User: Which surface of the target does this nanobody cover? The target is a bacterial putative addiction module antidote protein, possibly just one domain of it.

Target sequence: MNVTTKHDDWLSEQLKDANFAAEYLNAASEDDDPKTYLTALRKVVDARGGMASTAEKAHLSRETLYRTLSTRGNPTIRTLNAVLKATGLKFAVTAH

Starting nanobody: QVQLQESGGGLVQAGGSLRLSCTTSGRTSSLKAMSWFRQAPGEEREFVGAIRWSSGFAYYADSVKGRFTISRDNAKNTFYLQMNSLKTEDTAVYYCAATSKSPPEPDEKSFDYWGQGTQVTVSS

Here is the predicted structure of the unmutated complex.
Amino acid sequence: MNVTTKHDDWLSEQLKDANFAAEYLNAASEDDDPKTYLTALRKVVDARGGMASTAEKAHLSRETLYRTLSTRGNPTIRTLNAVLKATGLKFAVTAH
Amino acid sequence: QVQLQESGGGLVQAGGSLRLSCTTSGRTSSLKAMSWFRQAPGEEREFVGAIRWSSGFAYYADSVKGRFTISRDNAKNTFYLQMNSLKTEDTAVYYCAATSKSPPEPDEKSFDYWGQGTQVTVSS
Repeated sequence: MNVTTKHDDWLSEQLKDANFAAEYLNAASEDDDPKTYLTALRKVVDARGGMASTAEKAHLSRETLYRTLSTRGNPTIRTLNAVLKATGLKFAVTAH
Repeated sequence: QVQLQESGGGLVQAGGSLRLSCTTSGRTSSLKAMSWFRQAPGEEREFVGAIRWSSGFAYYADSVKGRFTISRDNAKNTFYLQMNSLKTEDTAVYYCAATSKSPPEPDEKSFDYWGQGTQVTVSS
């Protein structure tokens, strides 16, 4: 079992703020590797209620949520929207 | 190669203010974030705050939140750390750092480029 670092604890606390969480996910979307976004989304879910609560609010089974947000996952737009809404967030598109 | 140069350090009395600058040069097109770190004598380097290159979104360590502000001058490739309400505990060498990673992590190992540091001394 890996010990949580001081930085991981700090990040988890910051992600409880919706504006920080939104900017964190937006930053993750700028990475070339799409798995970066899924990793960031799992961190947001963990900080903003956890997998169980998020699955309930999104009307998904826990198993489906775990699988969909895993490193092998490929969530649908519908699932992404549901997860974001359950964590107090929504999609927005901005011009470059 | 990206190069970073800090300036603006010095001696200031507690309760005072100081503004640090970090000038970027070289191949900056791949950079995604800038950060300030600090290191007091005998201590590990500590995250102070970061600013995302594209959006200008900034965030801070709890110890400086509300007192320090990071900003960017787009025209000059310069980043600033405005330090207000300084405390003796803020005495340290301050480093600017840059990364091509997004999102930036508040871990010094996540930053690719570093300045040489500038001393800030806050006297009581």

Advisor: It covers a mostly helical surface, with the target's His7, Trp10, Phe20 and Tyr24 forming an aromatic patch near Ala27 and the acidic Glu23 and Glu30. The nanobody meets it mainly through its CDR2 and CDR3 loops. All structures and outcomes here are model-based predictions, untested by experiment. Numbering runs sequentially along each chain, without an antibody scheme, and each variant is compared with the parent sequence, the best design up to that point.

User: What does F57R do in CDR2?

Advisor: Predicted affinity falls with F57R. The binder's Phe57 rests against the target's Phe20 and Glu23, whereas the arginine variant cannot be placed reliably. A positive charge might seem to suit Glu23, but it probably does not repay the loss of a ring beside Phe20.

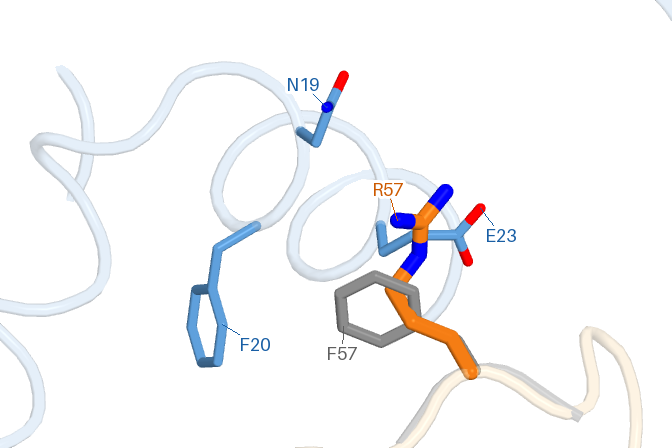
F57R laid onto the parent's pose near Asn19, Phe20 and Glu23, with the old side chain gray, the new one orange and target residues blue. Each close-up shows one of several predicted models, with close polar atoms joined by dashes; the discussion ignores those that don't recur across predictions.

User: What about S54T, in the same loop?

Advisor: S54T is about level by the score, so the parent sequence keeps serine. Both side chains hydrogen-bond to the target's Glu30, and threonine's extra methyl group appears to add little.

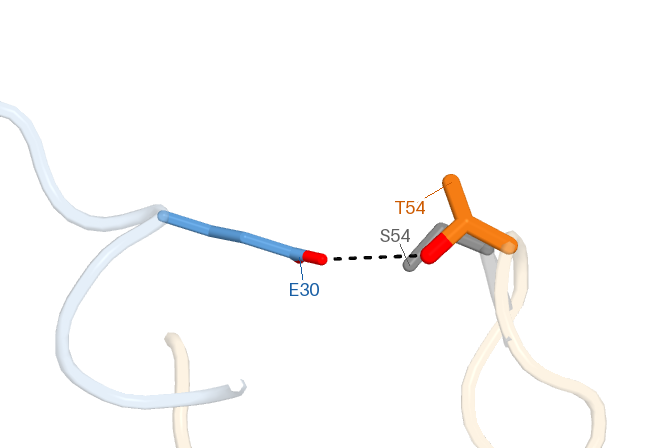
S54T beside the target's Glu30.

User: And Y59H, also in CDR2?

Advisor: Y59H is disfavored by the calculation. The binder's Tyr59 lies against the target's Trp10 and Phe20, and with histidine the pose becomes uncertain. A smaller, more polar ring may cover these aromatic residues less well.

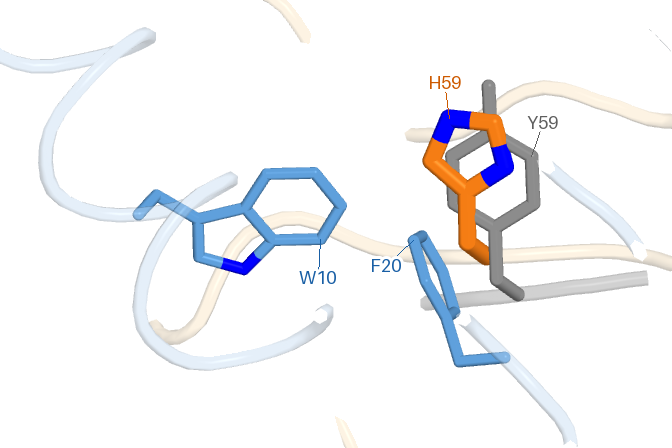
Y59H with the target's Trp10 and Phe20.

User: What happens with P104L and P106D together in CDR3?

Advisor: The pair is superior by the score, and both edits enter the parent sequence. The binder's Pro104 has no consistent contact, while Leu104 reaches the target's Phe20, Glu23, Tyr24 and Ala27, plausibly filling a largely nonpolar space. The binder's Pro106 touches the target's His7 and Trp10, with a backbone hydrogen bond to His7; Asp106 also hydrogen-bonds to His7 and stays against Trp10.

Some contacts go: the binder's framework Phe47 leaves Trp10, and its Pro103 loses its packing against the target's Ala27 and Ala28. This variant alone cannot divide the credit between the edits.

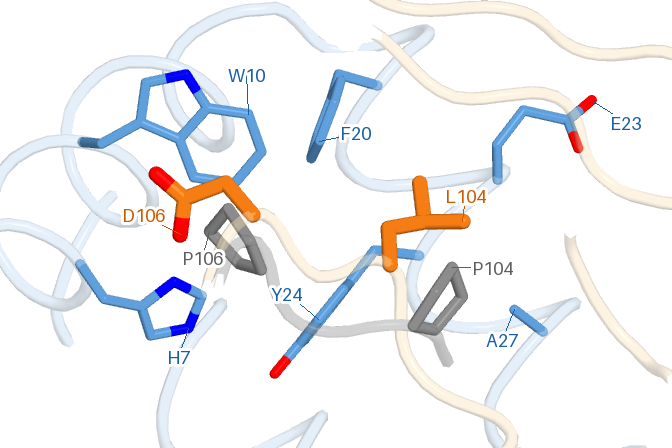
P104L and P106D with the target's His7, Trp10, Phe20, Glu23, Tyr24 and Ala27.

User: How does R52F fare in CDR2?

Advisor: R52F makes predicted affinity fall sharply. In the parent sequence, Arg52 forms a salt bridge with the target's Glu30 and leans on Ala27. No dependable pose emerges with phenylalanine, presumably because a neutral ring cannot pair with this acidic stretch.

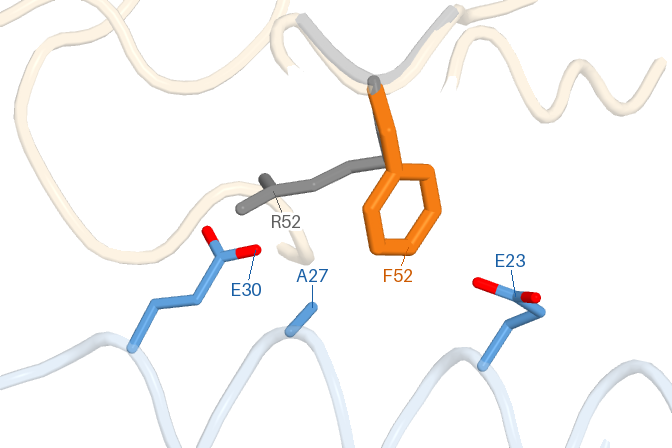
R52F laid onto the parent's pose near the target's Glu23, Ala27 and Glu30.

User: What if F57R is combined with D106K?

Advisor: That combination is computed to be strongly unfavorable. It replaces both the binder's ring against the target's Phe20 and Glu23 and its aspartate at His7 and Trp10, and the new contacts cannot be trusted. Reversing the charge at 106 may add to the harm seen with F57R, but D106K is not examined alone.

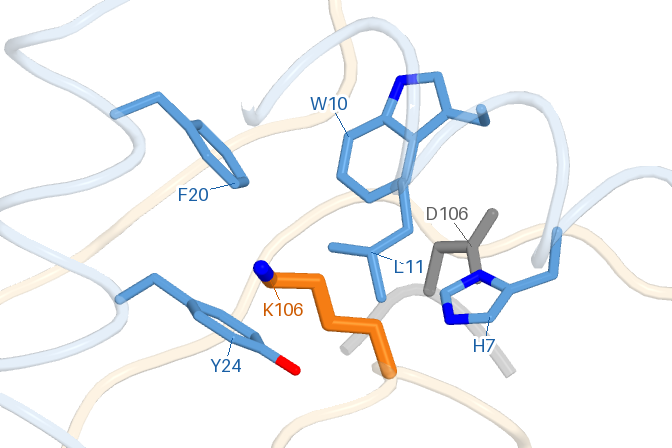
D106K among the target's His7, Trp10, Leu11, Phe20 and Tyr24.

User: And Y59K with S102W?

Advisor: This variant is far inferior by the score, and its placement is unresolved. Lysine removes the binder's aromatic contact with the target's Trp10 and Phe20. In CDR3, Ser102 only skims the target around Ala27 and Glu30, where tryptophan might be too bulky. Either edit could be responsible.

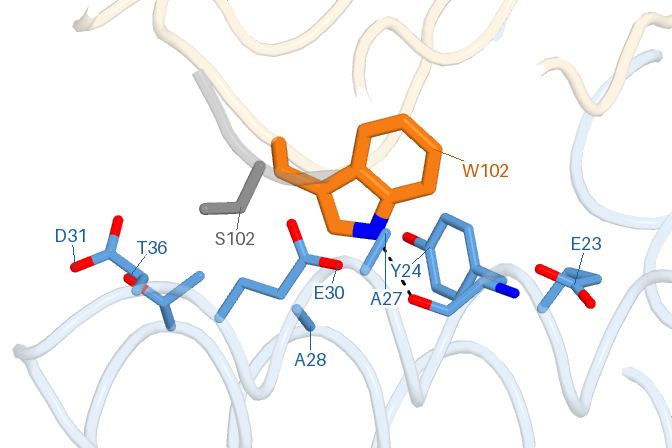
S102W with target residues including Ala27, Ala28, Glu30, Asp31 and Thr36.

User: What does E105T do in CDR3?

Advisor: Predicted affinity rises greatly with E105T, which is carried forward. In the starting design, the binder's Glu105 bonds to the target's Tyr24 and Lys43, but in the current parent sequence it only grazes His7 and Trp10. Thr105 just brushes Trp10, so its own contacts do not explain the gain.

Elsewhere, the binder's Arg52 gains contact with the target's Glu23, and its Phe57 with Asn19. Shedding an unpaired negative charge near an acidic surface may help the loops settle.

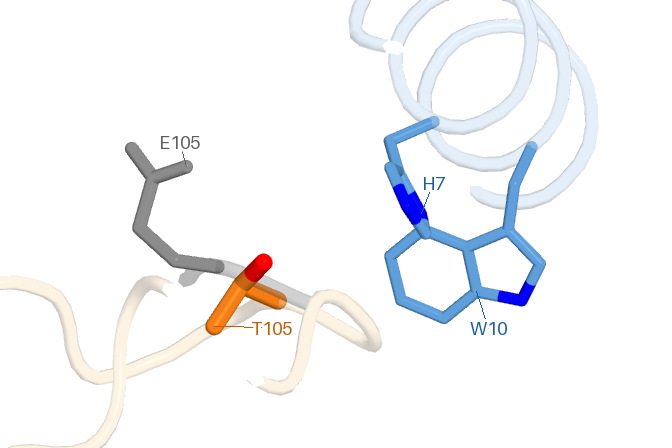
E105T near the target's His7 and Trp10.

User: What about D106P, which restores the starting residue?

Advisor: D106P is strongly disfavored by the calculation. Proline touches the target's His7 and Trp10 but lacks the hydrogen bond that Asp106 makes to His7. A new salt bridge from the binder's Lys32 to the target's Glu30 does not compensate. Aspartate therefore matters in this background, perhaps through that hydrogen bond or a less constrained backbone.

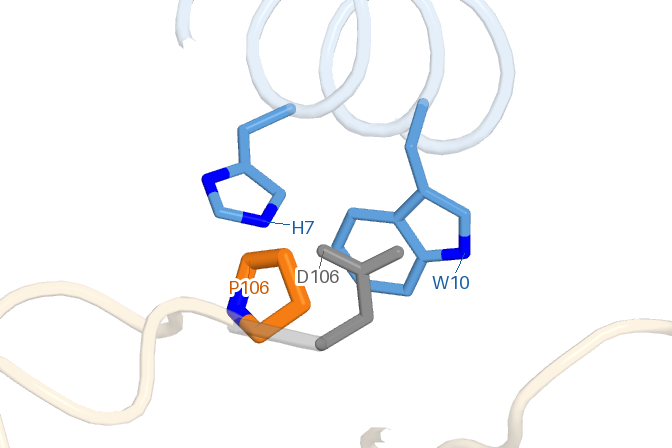
D106P beside the target's His7 and Trp10.

User: How does F57L compare?

Advisor: With F57L, predicted affinity falls steeply. The binder's Phe57 now spans the target's Asn19, Phe20 and Glu23, while leucine reaches only Glu23. The binder's Lys32 again pairs with Glu30, without rescuing the variant. Being hydrophobic seems insufficient at position 57.

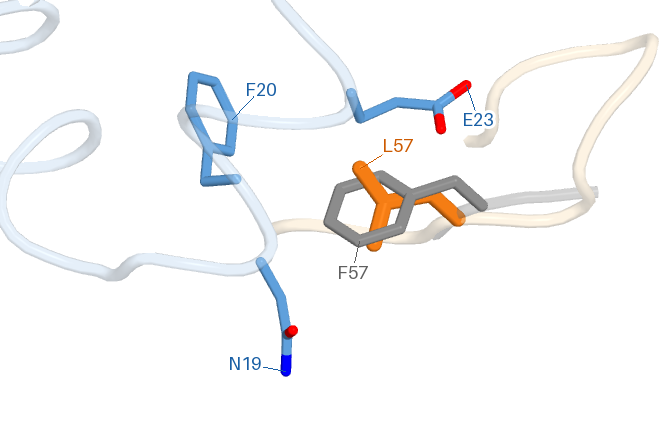
F57L with the target's Asn19, Phe20 and Glu23.

User: What comes of Y59E plus L104I?

Advisor: Together they are computed to be highly unfavorable, with no credible pose. Glutamate puts a charge where the binder's Tyr59 meets the target's Trp10 and Phe20. Isoleucine branches closer to the backbone than the binder's Leu104 and might fit differently against Phe20, Glu23 and Tyr24. Their separate effects are unknown.

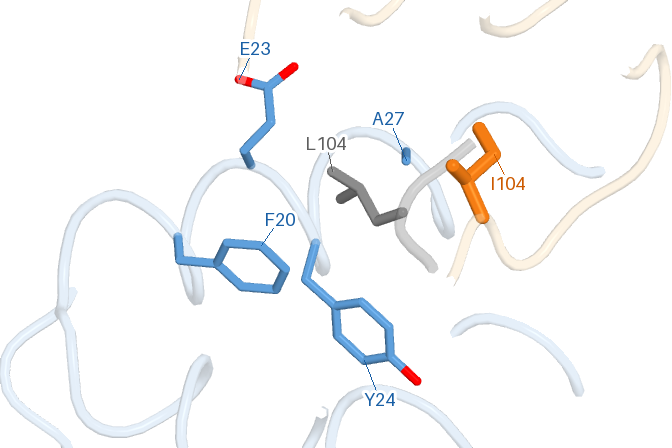
L104I laid onto the parent's pose near the target's Phe20, Glu23, Tyr24 and Ala27.

User: And F57M?

Advisor: F57M is inferior by the score. Methionine keeps contact with the target's Phe20 and Glu23 but loses Asn19. The setback is smaller than with leucine, which suggests that reaching Phe20 helps, although a flexible chain still does not match a flat ring.

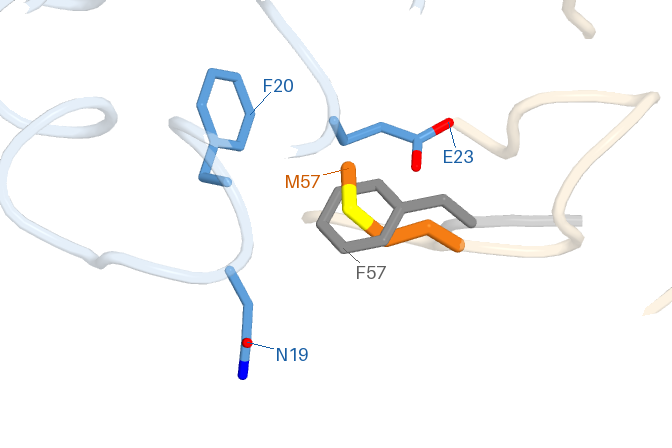
F57M with the target's Asn19, Phe20 and Glu23.

User: What about F57I with D106S?

Advisor: The calculation heavily disfavors this pair, and no clear binding geometry emerges. Isoleucine may fail to cover the target's Asn19, Phe20 and Glu23 as phenylalanine does, and serine may be too short to replace aspartate at His7 and Trp10. The loss cannot be assigned to either alone.

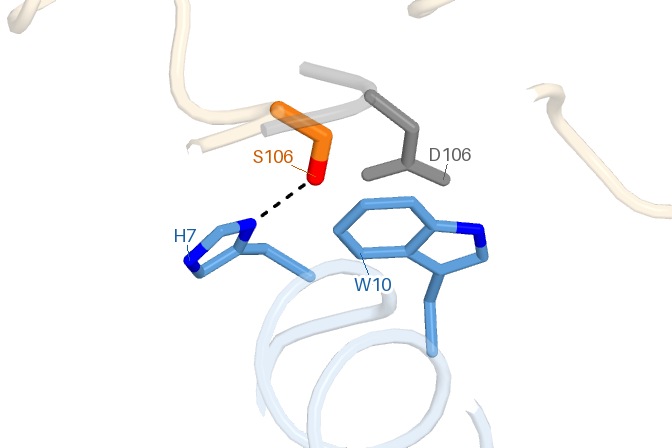
D106S near the target's His7 and Trp10.

User: What do W53L in CDR2 and P103L in CDR3 do?

Advisor: Predicted affinity rises, and both edits join the parent sequence. Binder position 53 makes no lasting contact as either tryptophan or leucine. Pro103 scarcely reaches the target's Ala27, whereas Leu103 sits against Ala28, a suitable nonpolar partner. The binder's Arg52 also gains contact with the target's Asn26, and its Ser102 hydrogen-bonds to the backbone of Ala27. These contacts make P103L a plausible contributor, but W53L could act indirectly.

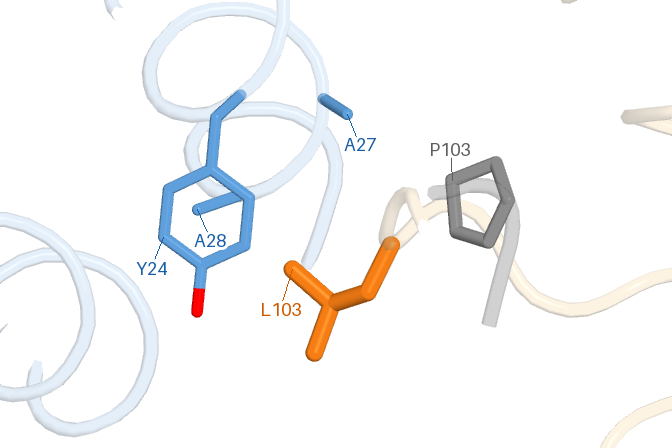
P103L with the target's Tyr24, Ala27 and Ala28.

User: How do S55N and F57L fare together in CDR2?

Advisor: They are far inferior by the score. The binder's Asn55 keeps serine's hydrogen bond to the target's Glu23, but Leu57 again loses Asn19 and Phe20. The binder's Leu103 picks up the target's Tyr24, while its Arg52 leaves Asn26. Since F57L alone is strongly unfavorable in an earlier parent sequence, it is the likelier cause.

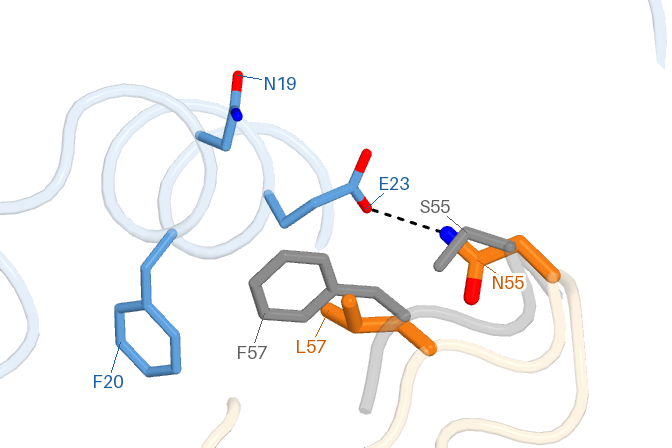
F57L and S55N with the target's Asn19, Phe20 and Glu23.

User: And Y59F with L103V?

Advisor: Predicted affinity is essentially unchanged, and the parent sequence stays. Like tyrosine, the binder's Phe59 lies against the target's Trp10 and Phe20. Val103 gives up leucine's contact with Ala28 and only brushes Ala27. The tyrosine hydroxyl looks dispensable, although the two edits could be offsetting each other.

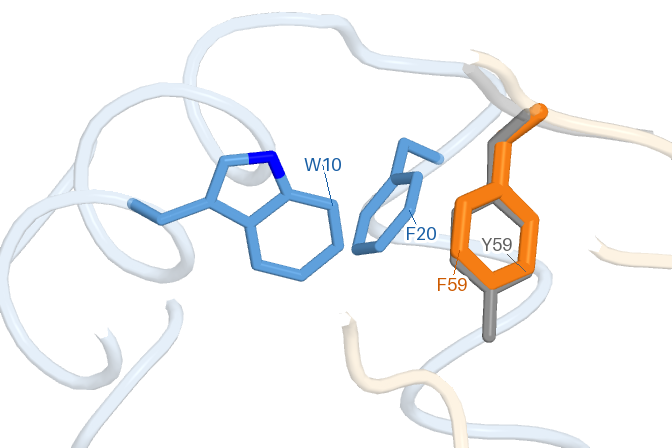
Y59F beside the target's Trp10 and Phe20.

User: Which design is best overall?

Advisor: It is the one carrying W53L, P103L, P104L, E105T and P106D. It is far superior to the starting design by the score, and its interface is predicted with confidence.

Final nanobody: QVQLQESGGGLVQAGGSLRLSCTTSGRTSSLKAMSWFRQAPGEEREFVGAIRLSSGFAYYADSVKGRFTISRDNAKNTFYLQMNSLKTEDTAVYYCAATSKSLLTDDEKSFDYWGQGTQVTVSS

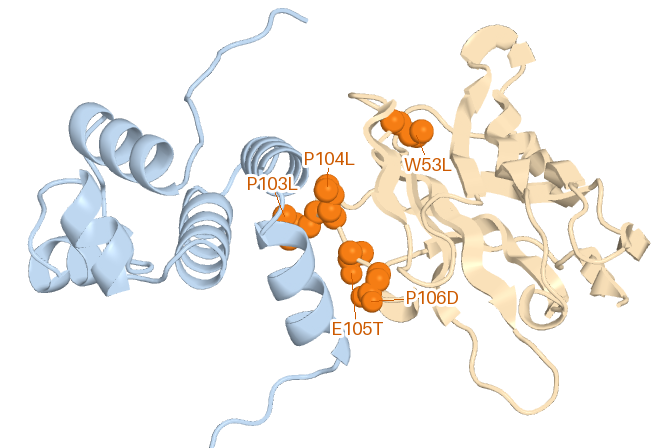
The whole final complex, with the target pale blue, the binder pale orange and side chains that differ from the start as orange spheres.

User: So what does this target want from a binder?

Advisor: The predictions favor nonpolar cover for its aromatic patch, with polar partners around it. In the binder's CDR2, that means phenylalanine at 57 against the target's Asn19, Phe20 and Glu23, and tyrosine, or probably phenylalanine, at 59 against Trp10 and Phe20. The binder's Arg52 supplies salt bridges to the target's Glu23 and Glu30, supported by a hydrogen bond from its Ser55 to Glu23.

In CDR3, they favor threonine over glutamate at 105, and aspartate at 106 to hydrogen-bond with the target's His7, which the binder's Asp107 also touches. The best design places Leu104 against the target's Phe20, Glu23 and Tyr24, and Leu103 against Ala28, though neither leucine is assessed alone. Its small Ser102 bonds to the backbone of the target's Ala27.

The predictions argue against phenylalanine at 52, arginine, leucine or methionine at 57, histidine at 59, and a return to proline at 106. Charged side chains at 59 and lysine or serine at 106 also look risky, but that evidence comes only from paired edits.